# Antibody Variants Against a DUF1653 Protein

The binder, an antibody Fv, covers a patch of strands, loops and a little helix on a DUF1653 domain-containing protein from Pseudomonadota. This surface mixes aromatic and basic side chains with some acidic ones. Every structure and binding verdict here comes from computation rather than experiment.

Target sequence: MVRYRHYKGGIYELVCEATLESDPTVTMIVYKAANGTIWTRPASVFFELVEVDGATVPRFAPINQALPATGI

Starting design: VH: EVQLVQSGAEVKKPGASVKVSCKASGYTFTDYAIHWVRQAPGQGLEWIGGIVILYDFTKYRQKFQGRVTMTADTSTSTVYMELSSLRSEDTAVYYCARDSSDAYSEDDYDVLDVWGQGTLVTVSS VL: DVQVTQSPSSLSASVGDRVTITCRSSQSLSDEYVPNVVSWYLHKPGKAPQLLIYETSKRASGVPDRFSGSGSGTDFTLTISSLQPEDFATYYCMQSYDGTPTFGQGTKVEIK

Computed backbone of the complex, before any changes:
Amino acid sequence: MVRYRHYKGGIYELVCEATLESDPTVTMIVYKAANGTIWTRPASVFFELVEVDGATVPRFAPINQALPATGI
Amino acid sequence: EVQLVQSGAEVKKPGASVKVSCKASGYTFTDYAIHWVRQAPGQGLEWIGGIVILYDFTKYRQKFQGRVTMTADTSTSTVYMELSSLRSEDTAVYYCARDSSDAYSEDDYDVLDVWGQGTLVTVSS
Amino acid sequence: DVQVTQSPSSLSASVGDRVTITCRSSQSLSDEYVPNVVSWYLHKPGKAPQLLIYETSKRASGVPDRFSGSGSGTDFTLTISSLQPEDFATYYCMQSYDGTPTFGQGTKVEIK
Repeated sequence: MVRYRHYKGGIYELVCEATLESDPTVTMIVYKAANGTIWTRPASVFFELVEVDGATVPRFAPINQALPATGI
Repeated sequence: EVQLVQSGAEVKKPGASVKVSCKASGYTFTDYAIHWVRQAPGQGLEWIGGIVILYDFTKYRQKFQGRVTMTADTSTSTVYMELSSLRSEDTAVYYCARDSSDAYSEDDYDVLDVWGQGTLVTVSS
Repeated sequence: DVQVTQSPSSLSASVGDRVTITCRSSQSLSDEYVPNVVSWYLHKPGKAPQLLIYETSKRASGVPDRFSGSGSGTDFTLTISSLQPEDFATYYCMQSYDGTPTFGQGTKVEIK
């Protein structure tokens, strides 16, 4: 399971990548929030580096840890 | 009705700490982040930091890093901000404010839609 | 750090005047899919700040039509079309893009 932490603290699960029909040069990242809601952003935005309080960080940073619920 | 109610005014000496409370009501407490903003006399508004309660995730403005701690008590729907090593420059009115987007959205924008009444903290020798 | 600068720092106006306050960020953090936006707050002494405008141009609930916002990139404007007695206050813009809120220094609107 591939997971990311958003720079505002939220944890999301990667669902899939999709091609945008109206512009096939755009890849959309599809991801799921903790409450089961599904979201999408262009890959260019999802993988962007952002400036947060003077530091450059990923908008979504990969998580190396196991699932948060059970402590695998 | 969404409300944030803060603890009363405090007078502190330099080097002390202060802990201000912010009790939320009228919405699902864990679904929204809480930010803290202060205004020193004659100065503008200054963001201090915020807490995403659902994830127990805190972020602080760099100038406060190491002196500020934000915590939440879900049993009382209350957020706390503790500022240590106080100095006269910390004299200000401290506000808590709710972020308008819920913690499940990765909304890139912060909007402070509901504010507490403010807590005056005076640091004097 | 993004710097947010308001202009003017203060102004004097009469009831009924059109008032314009500008807000400039030191850099654009926007892209095609995540535009840079600001929110605007009204603050009176002894009261909590009040949200007026979010996402540059959207009025918050209960905010009168005389308040409007516009702008893009690094330059943003709050306009009060006809100043009322209750509008004498300090106004703040806030850059809201990167999860690190940054307020302008404020614009004090005083009665002439």

Numbering runs sequentially along each chain, without an antibody scheme. Binder residues are marked heavy or light, and all others belong to the target. Each round is compared with the parent sequence, the best design so far.

## Round 1

Problem: Heavy F57 rests against R5, K8 and G9, while light D98 grazes Y7, E51, V52 and D53. Are heavy F57->T and light D98->H together likely to hurt the interaction?

Solution: No, predicted binding stays about the same, and the parent sequence stands. The threonine keeps only G9, while the histidine meets Y7 and V50 and hydrogen-bonds to the E51 backbone. A loss may offset a gain, but the effects cannot be separated.

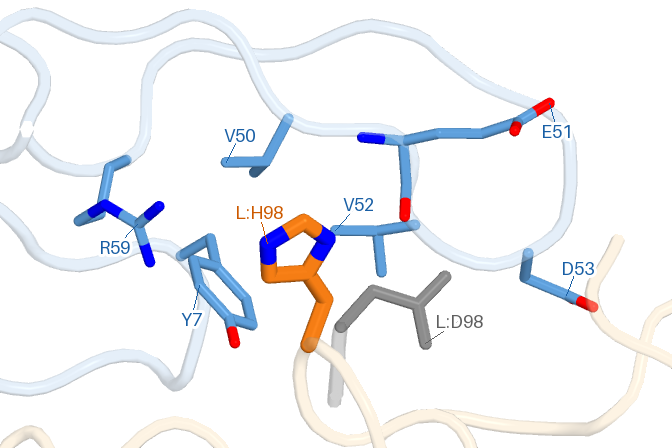
Light D98->H near Y7, V50 and E51, with the old side chain gray, the new one orange and target residues blue. The close-ups each come from a single predicted structure, whose polar contacts are dashed; some don't hold up in repeat predictions, and the text doesn't count them.

## Round 2

Problem: Heavy Y104, in CDR-H3, lies against A34 and N35 and makes a backbone hydrogen bond to Y12. Would heavy Y104->N be expected to raise or lower binding?

Solution: Lower it, by prediction, so the mutation is dropped. The variant cannot be placed reliably on the target. Small, polar asparagine may be unable to replace the ring's broad packing surface.

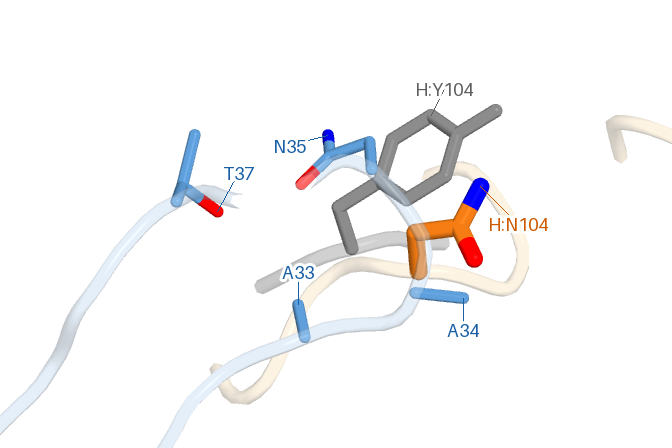
Heavy Y104->N near A33, A34 and N35.

## Round 3

Problem: Light D98, in CDR-L3, only brushes Y7, E51, V52 and D53. With light D98->Y, would the binder hold the target more firmly?

Solution: Yes, a firmer hold is predicted, and the mutation joins the parent sequence. The tyrosine settles against Y7 and V50, and heavy K59 now reaches V52. An aromatic ring probably suits these largely nonpolar neighbors better than a carboxylate, which prefers water. Histidine reaches them too in round 1, where the accompanying mutation may mask a benefit.

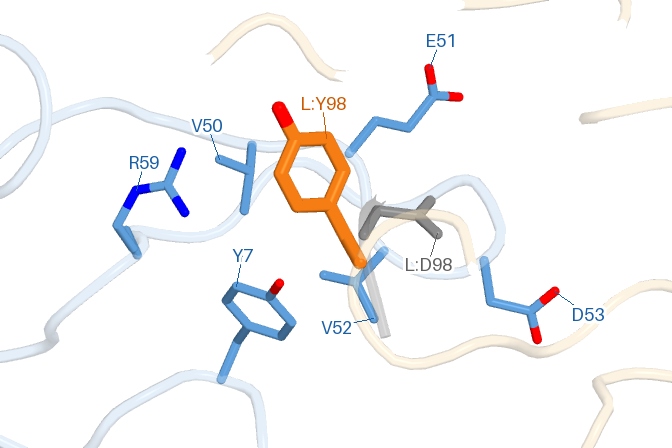
Light D98->Y near Y7, V50 and V52.

## Round 4

Problem: Heavy E106, in CDR-H3, contacts H6 and Y12, with a backbone hydrogen bond to H6. Does heavy E106->P compromise binding?

Solution: It does not; modelled binding strengthens, and proline is carried forward. It nestles among Y12, Y31, W39 and F60, with backbone hydrogen bonds to H6 and R41. Elsewhere, heavy K59 leaves V52, and light D1 no longer sits near the like-charged D53. The aromatic cluster probably prefers a compact nonpolar ring to a charge, and proline may also stiffen the loop.

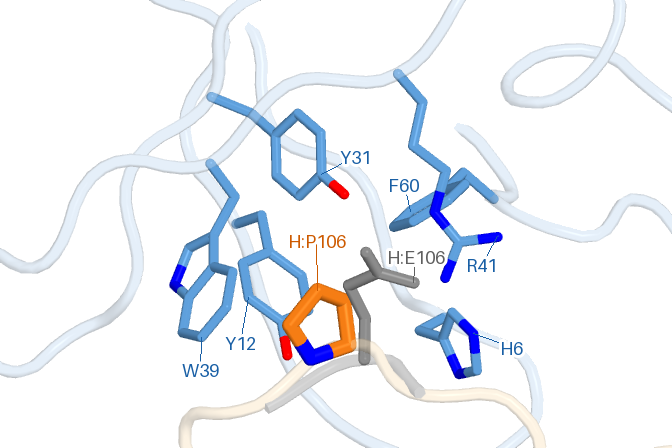
Heavy E106->P among Y12, Y31, W39 and F60.

## Round 5

Problem: In CDR-H3, heavy A103 skims Y12 and heavy D107 forms a salt bridge with K8. Is the variant with heavy A103->V and heavy D107->V affinity-enhancing, affinity-reducing or neutral?

Solution: Affinity-enhancing, as computed, and both mutations enter the parent sequence. Heavy V103 only grazes G10 and Y12, as heavy V107 does H6, K8 and R41. The salt bridge disappears, along with one between light D31 and R59, and light D1 again approaches D53. These contacts do not explain the gain, and neither valine can be credited alone.

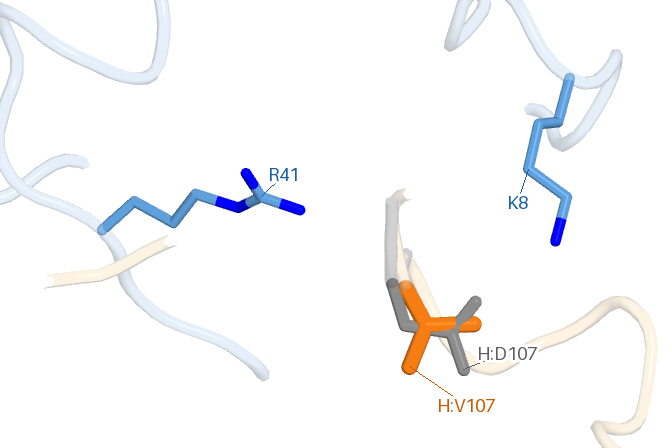
Heavy D107->V near K8 and R41.

## Round 6

Problem: Heavy Y55, in CDR-H2, lies over G10 and I11. Does heavy Y55->L reduce affinity for the target?

Solution: Yes, predicted affinity falls sharply, and tyrosine stays. Leucine touches the same residues, while heavy K59 regains V52 and light Y98 adds a backbone hydrogen bond to Y7, so the contacts leave the loss unexplained. Possibly a flat ring covers the exposed backbone at G10 better than a branched side chain.

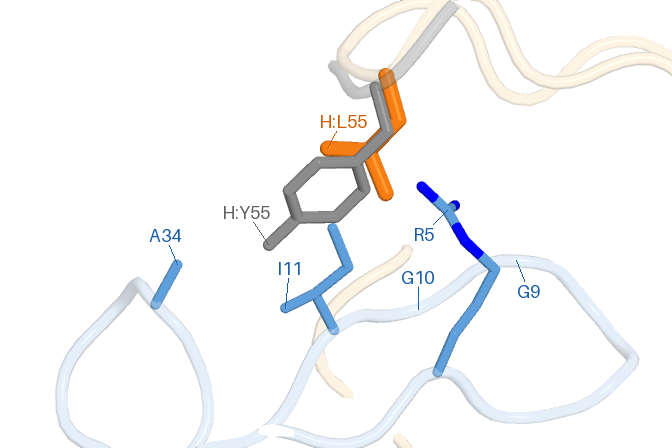
Heavy Y55->L near G9, G10 and I11.

## Round 7

Problem: Heavy Y104 now rests on A33, A34 and N35, with backbone hydrogen bonds to Y12 and W39. Is heavy Y104->F likely to hurt the interaction?

Solution: No, the computed interaction is about the same, and the parent sequence is kept. Phenylalanine preserves all these contacts. Together with the asparagine result, this suggests that the ring matters and its hydroxyl is dispensable.

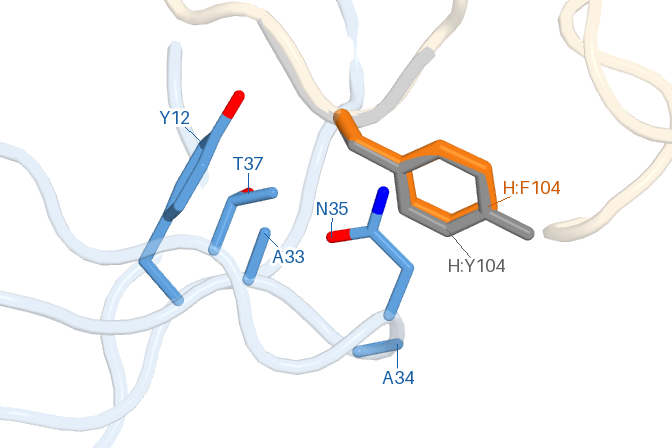
Heavy Y104->F near Y12, A33, A34 and N35.

## Round 8

Problem: Light T100, in CDR-L3, leans on D53. Would light T100->P be expected to raise or lower binding?

Solution: Neither; predicted binding hardly moves, and threonine remains. Proline also touches D53. Light G99 gains backbone hydrogen bonds with E51 and D53, and heavy D108 presses against R59, but light Y98 loses V50. These shifts may cancel out.

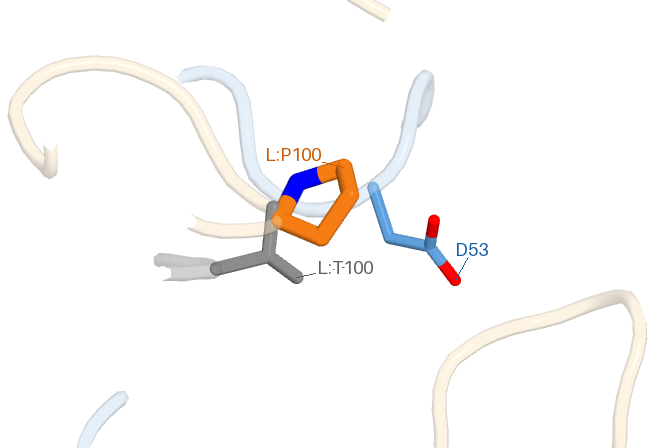
Light T100->P beside D53.

## Round 9

Problem: In CDR-H3, heavy S105 touches W39 and makes a backbone hydrogen bond to Y12, while heavy D110 forms a salt bridge with K8. With heavy S105->F and heavy D110->W, would the binder hold on more firmly?

Solution: No, the modelled hold is about as firm as before, and neither is kept. Phenylalanine contacts W39, the bond to Y12 passes to heavy V103, and heavy D108 packs against R59. Tryptophan trades the salt bridge for packing with Y7 and K8, so added surface may merely compensate for lost charge pairing.

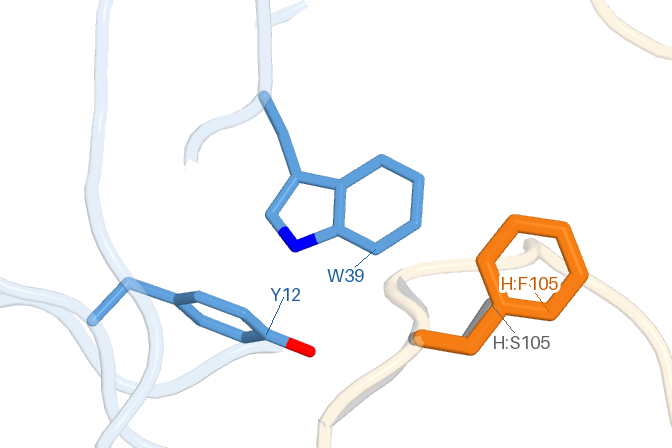
Heavy S105->F near Y12 and W39.

## Round 10

Problem: Heavy K59, in CDR-H2, makes only glancing contact with Y7 and K8. Does heavy K59->Y compromise binding?

Solution: No, binding is predicted to stay intact but no better, so lysine remains. The tyrosine finds no lasting partner, although light D31 recovers its salt bridge with R59. The position seems too peripheral to matter much.

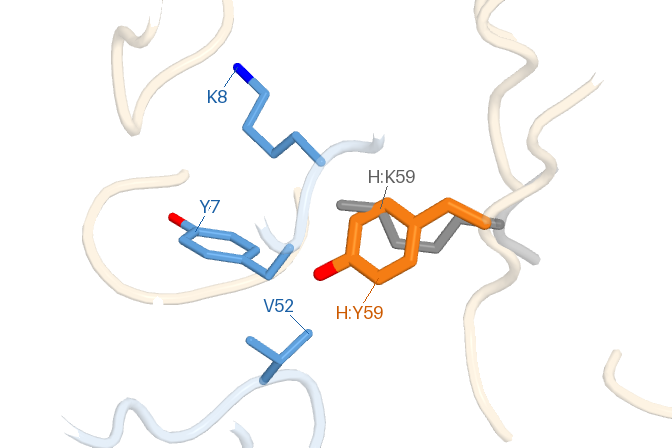
Heavy K59->Y near Y7, K8 and V52.

## Round 11

Problem: Light G99, in CDR-L3, scarcely reaches Y7 and V52. Is light G99->L affinity-enhancing, affinity-reducing or neutral?

Solution: Neutral, by prediction, and glycine stays. Leucine lies against E51 and V52, but this contact may be too exposed to water to offer much hydrophobic benefit.

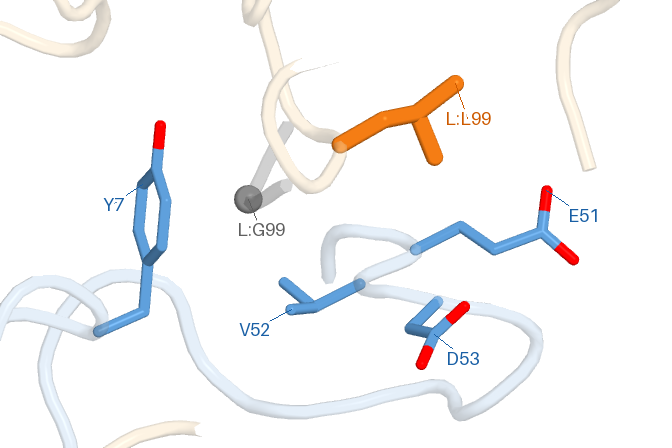
Light G99->L near Y7, E51 and V52.

## Round 12

Problem: Light V34, in CDR-L1, sits at the fringe of R41, V45 and R59. Does light V34->L reduce affinity?

Solution: No, computed affinity is essentially unchanged, and the parent sequence stands. The longer leucine makes fuller contact with V45, apparently too small an addition to count.

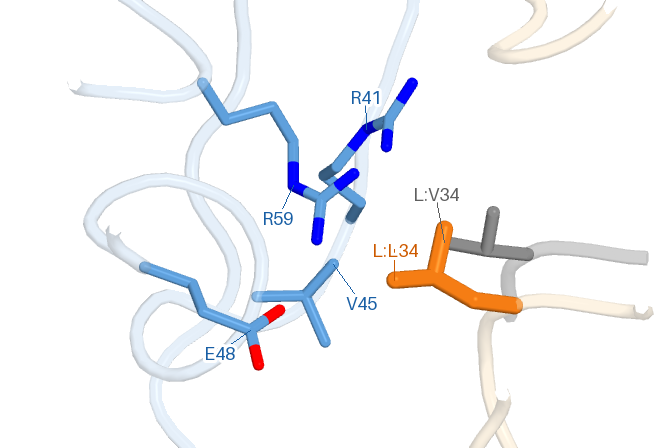
Light V34->L near R41, V45 and R59.

## Round 13

Problem: Light T100 rests against D53. Is light T100->H likely to hurt the interaction?

Solution: No, the predicted interaction stays much the same, and threonine is retained. Histidine contacts D53 without forming a salt bridge, and light Y98 loses V50. As with proline, the identity of this side chain seems to matter little.

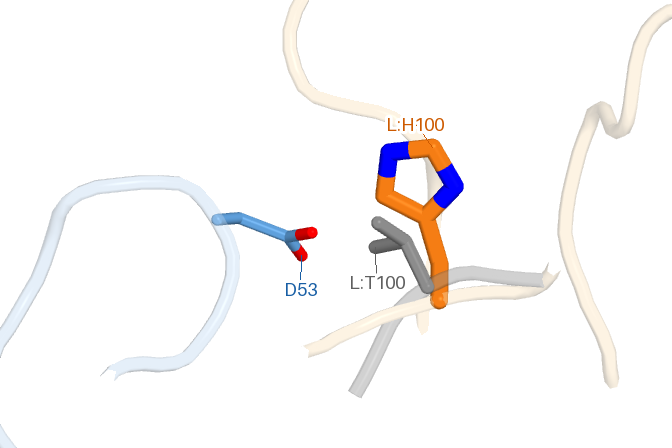
Light T100->H beside D53.

## Round 14

Problem: Heavy Y55 covers G10 and I11, while heavy P106 sits among Y12, Y31 and W39, with a backbone hydrogen bond to R41. Would heavy Y55->R with heavy P106->V be expected to raise or lower binding?

Solution: Lower it greatly, as modelled, and both are discarded. No dependable bound arrangement emerges, so the new contacts are unknown. Losing the tyrosine ring is a plausible cause given round 6, but removing proline could contribute too.

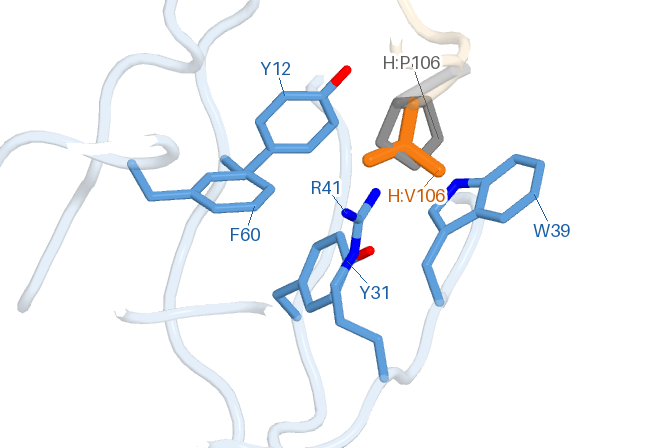
Heavy P106->V near Y12, Y31, W39 and R41.

## Round 15

Problem: Light G99 has only faint contact with Y7 and V52. With light G99->D, would the binder hold the target more firmly?

Solution: No, the predicted hold is about the same, and glycine remains. Aspartate touches V52 and hydrogen-bonds to the D53 backbone, while light Y98 gains a backbone hydrogen bond to Y7. Repulsion from the nearby D53 carboxylate may offset these additions.

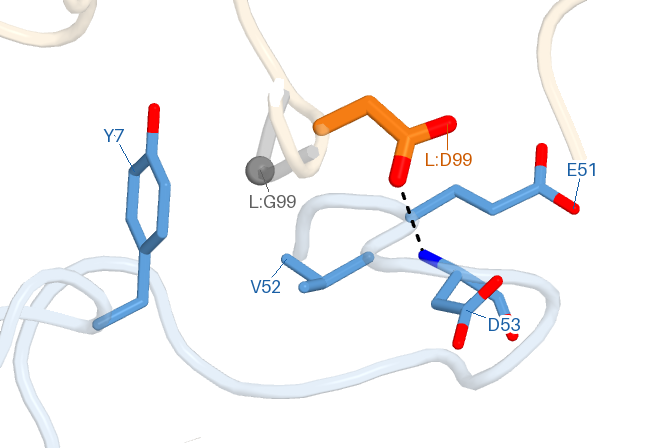
Light G99->D near Y7, V52 and D53.

## What the target wants from a binder

The best design is the parent sequence established in round 5, carrying light D98->Y, heavy E106->P, heavy A103->V and heavy D107->V. It is predicted to bind far better than the start, and its interface is modelled with confidence.

Final design: VH: EVQLVQSGAEVKKPGASVKVSCKASGYTFTDYAIHWVRQAPGQGLEWIGGIVILYDFTKYRQKFQGRVTMTADTSTSTVYMELSSLRSEDTAVYYCARDSSDVYSPVDYDVLDVWGQGTLVTVSS VL: DVQVTQSPSSLSASVGDRVTITCRSSQSLSDEYVPNVVSWYLHKPGKAPQLLIYETSKRASGVPDRFSGSGSGTDFTLTISSLQPEDFATYYCMQSYYGTPTFGQGTKVEIK

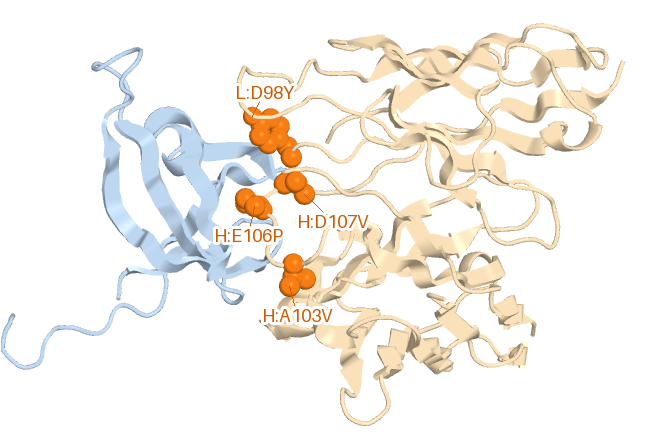
The final complex, with the target pale blue, the binder pale orange and side chains that differ from the start as orange spheres.

The predictions favor aromatic rings at heavy position 55, over G10 and I11; at heavy 104, against A33, A34 and N35; and at light 98, beside V50. They also favor proline at heavy 106, among Y12, Y31 and W39. The valines at heavy 103 and 107 are supported only as a pair.

Around this packing, heavy D108 forms salt bridges with R41 and R59, and heavy D99 and heavy D110 pair with K8. Acids plausibly suit these sites, though none is tested alone, and heavy D110 can be replaced alongside heavy S105 without a predicted cost.

The predictions argue against leucine at heavy 55, asparagine at heavy 104, and arginine at heavy 55 combined with valine at heavy 106. The substitutions tried at heavy 59 and light 34, 99 and 100 make little difference. Overall, they favor keeping well-fitted rings on the target's nonpolar patches over adding contacts at the margins.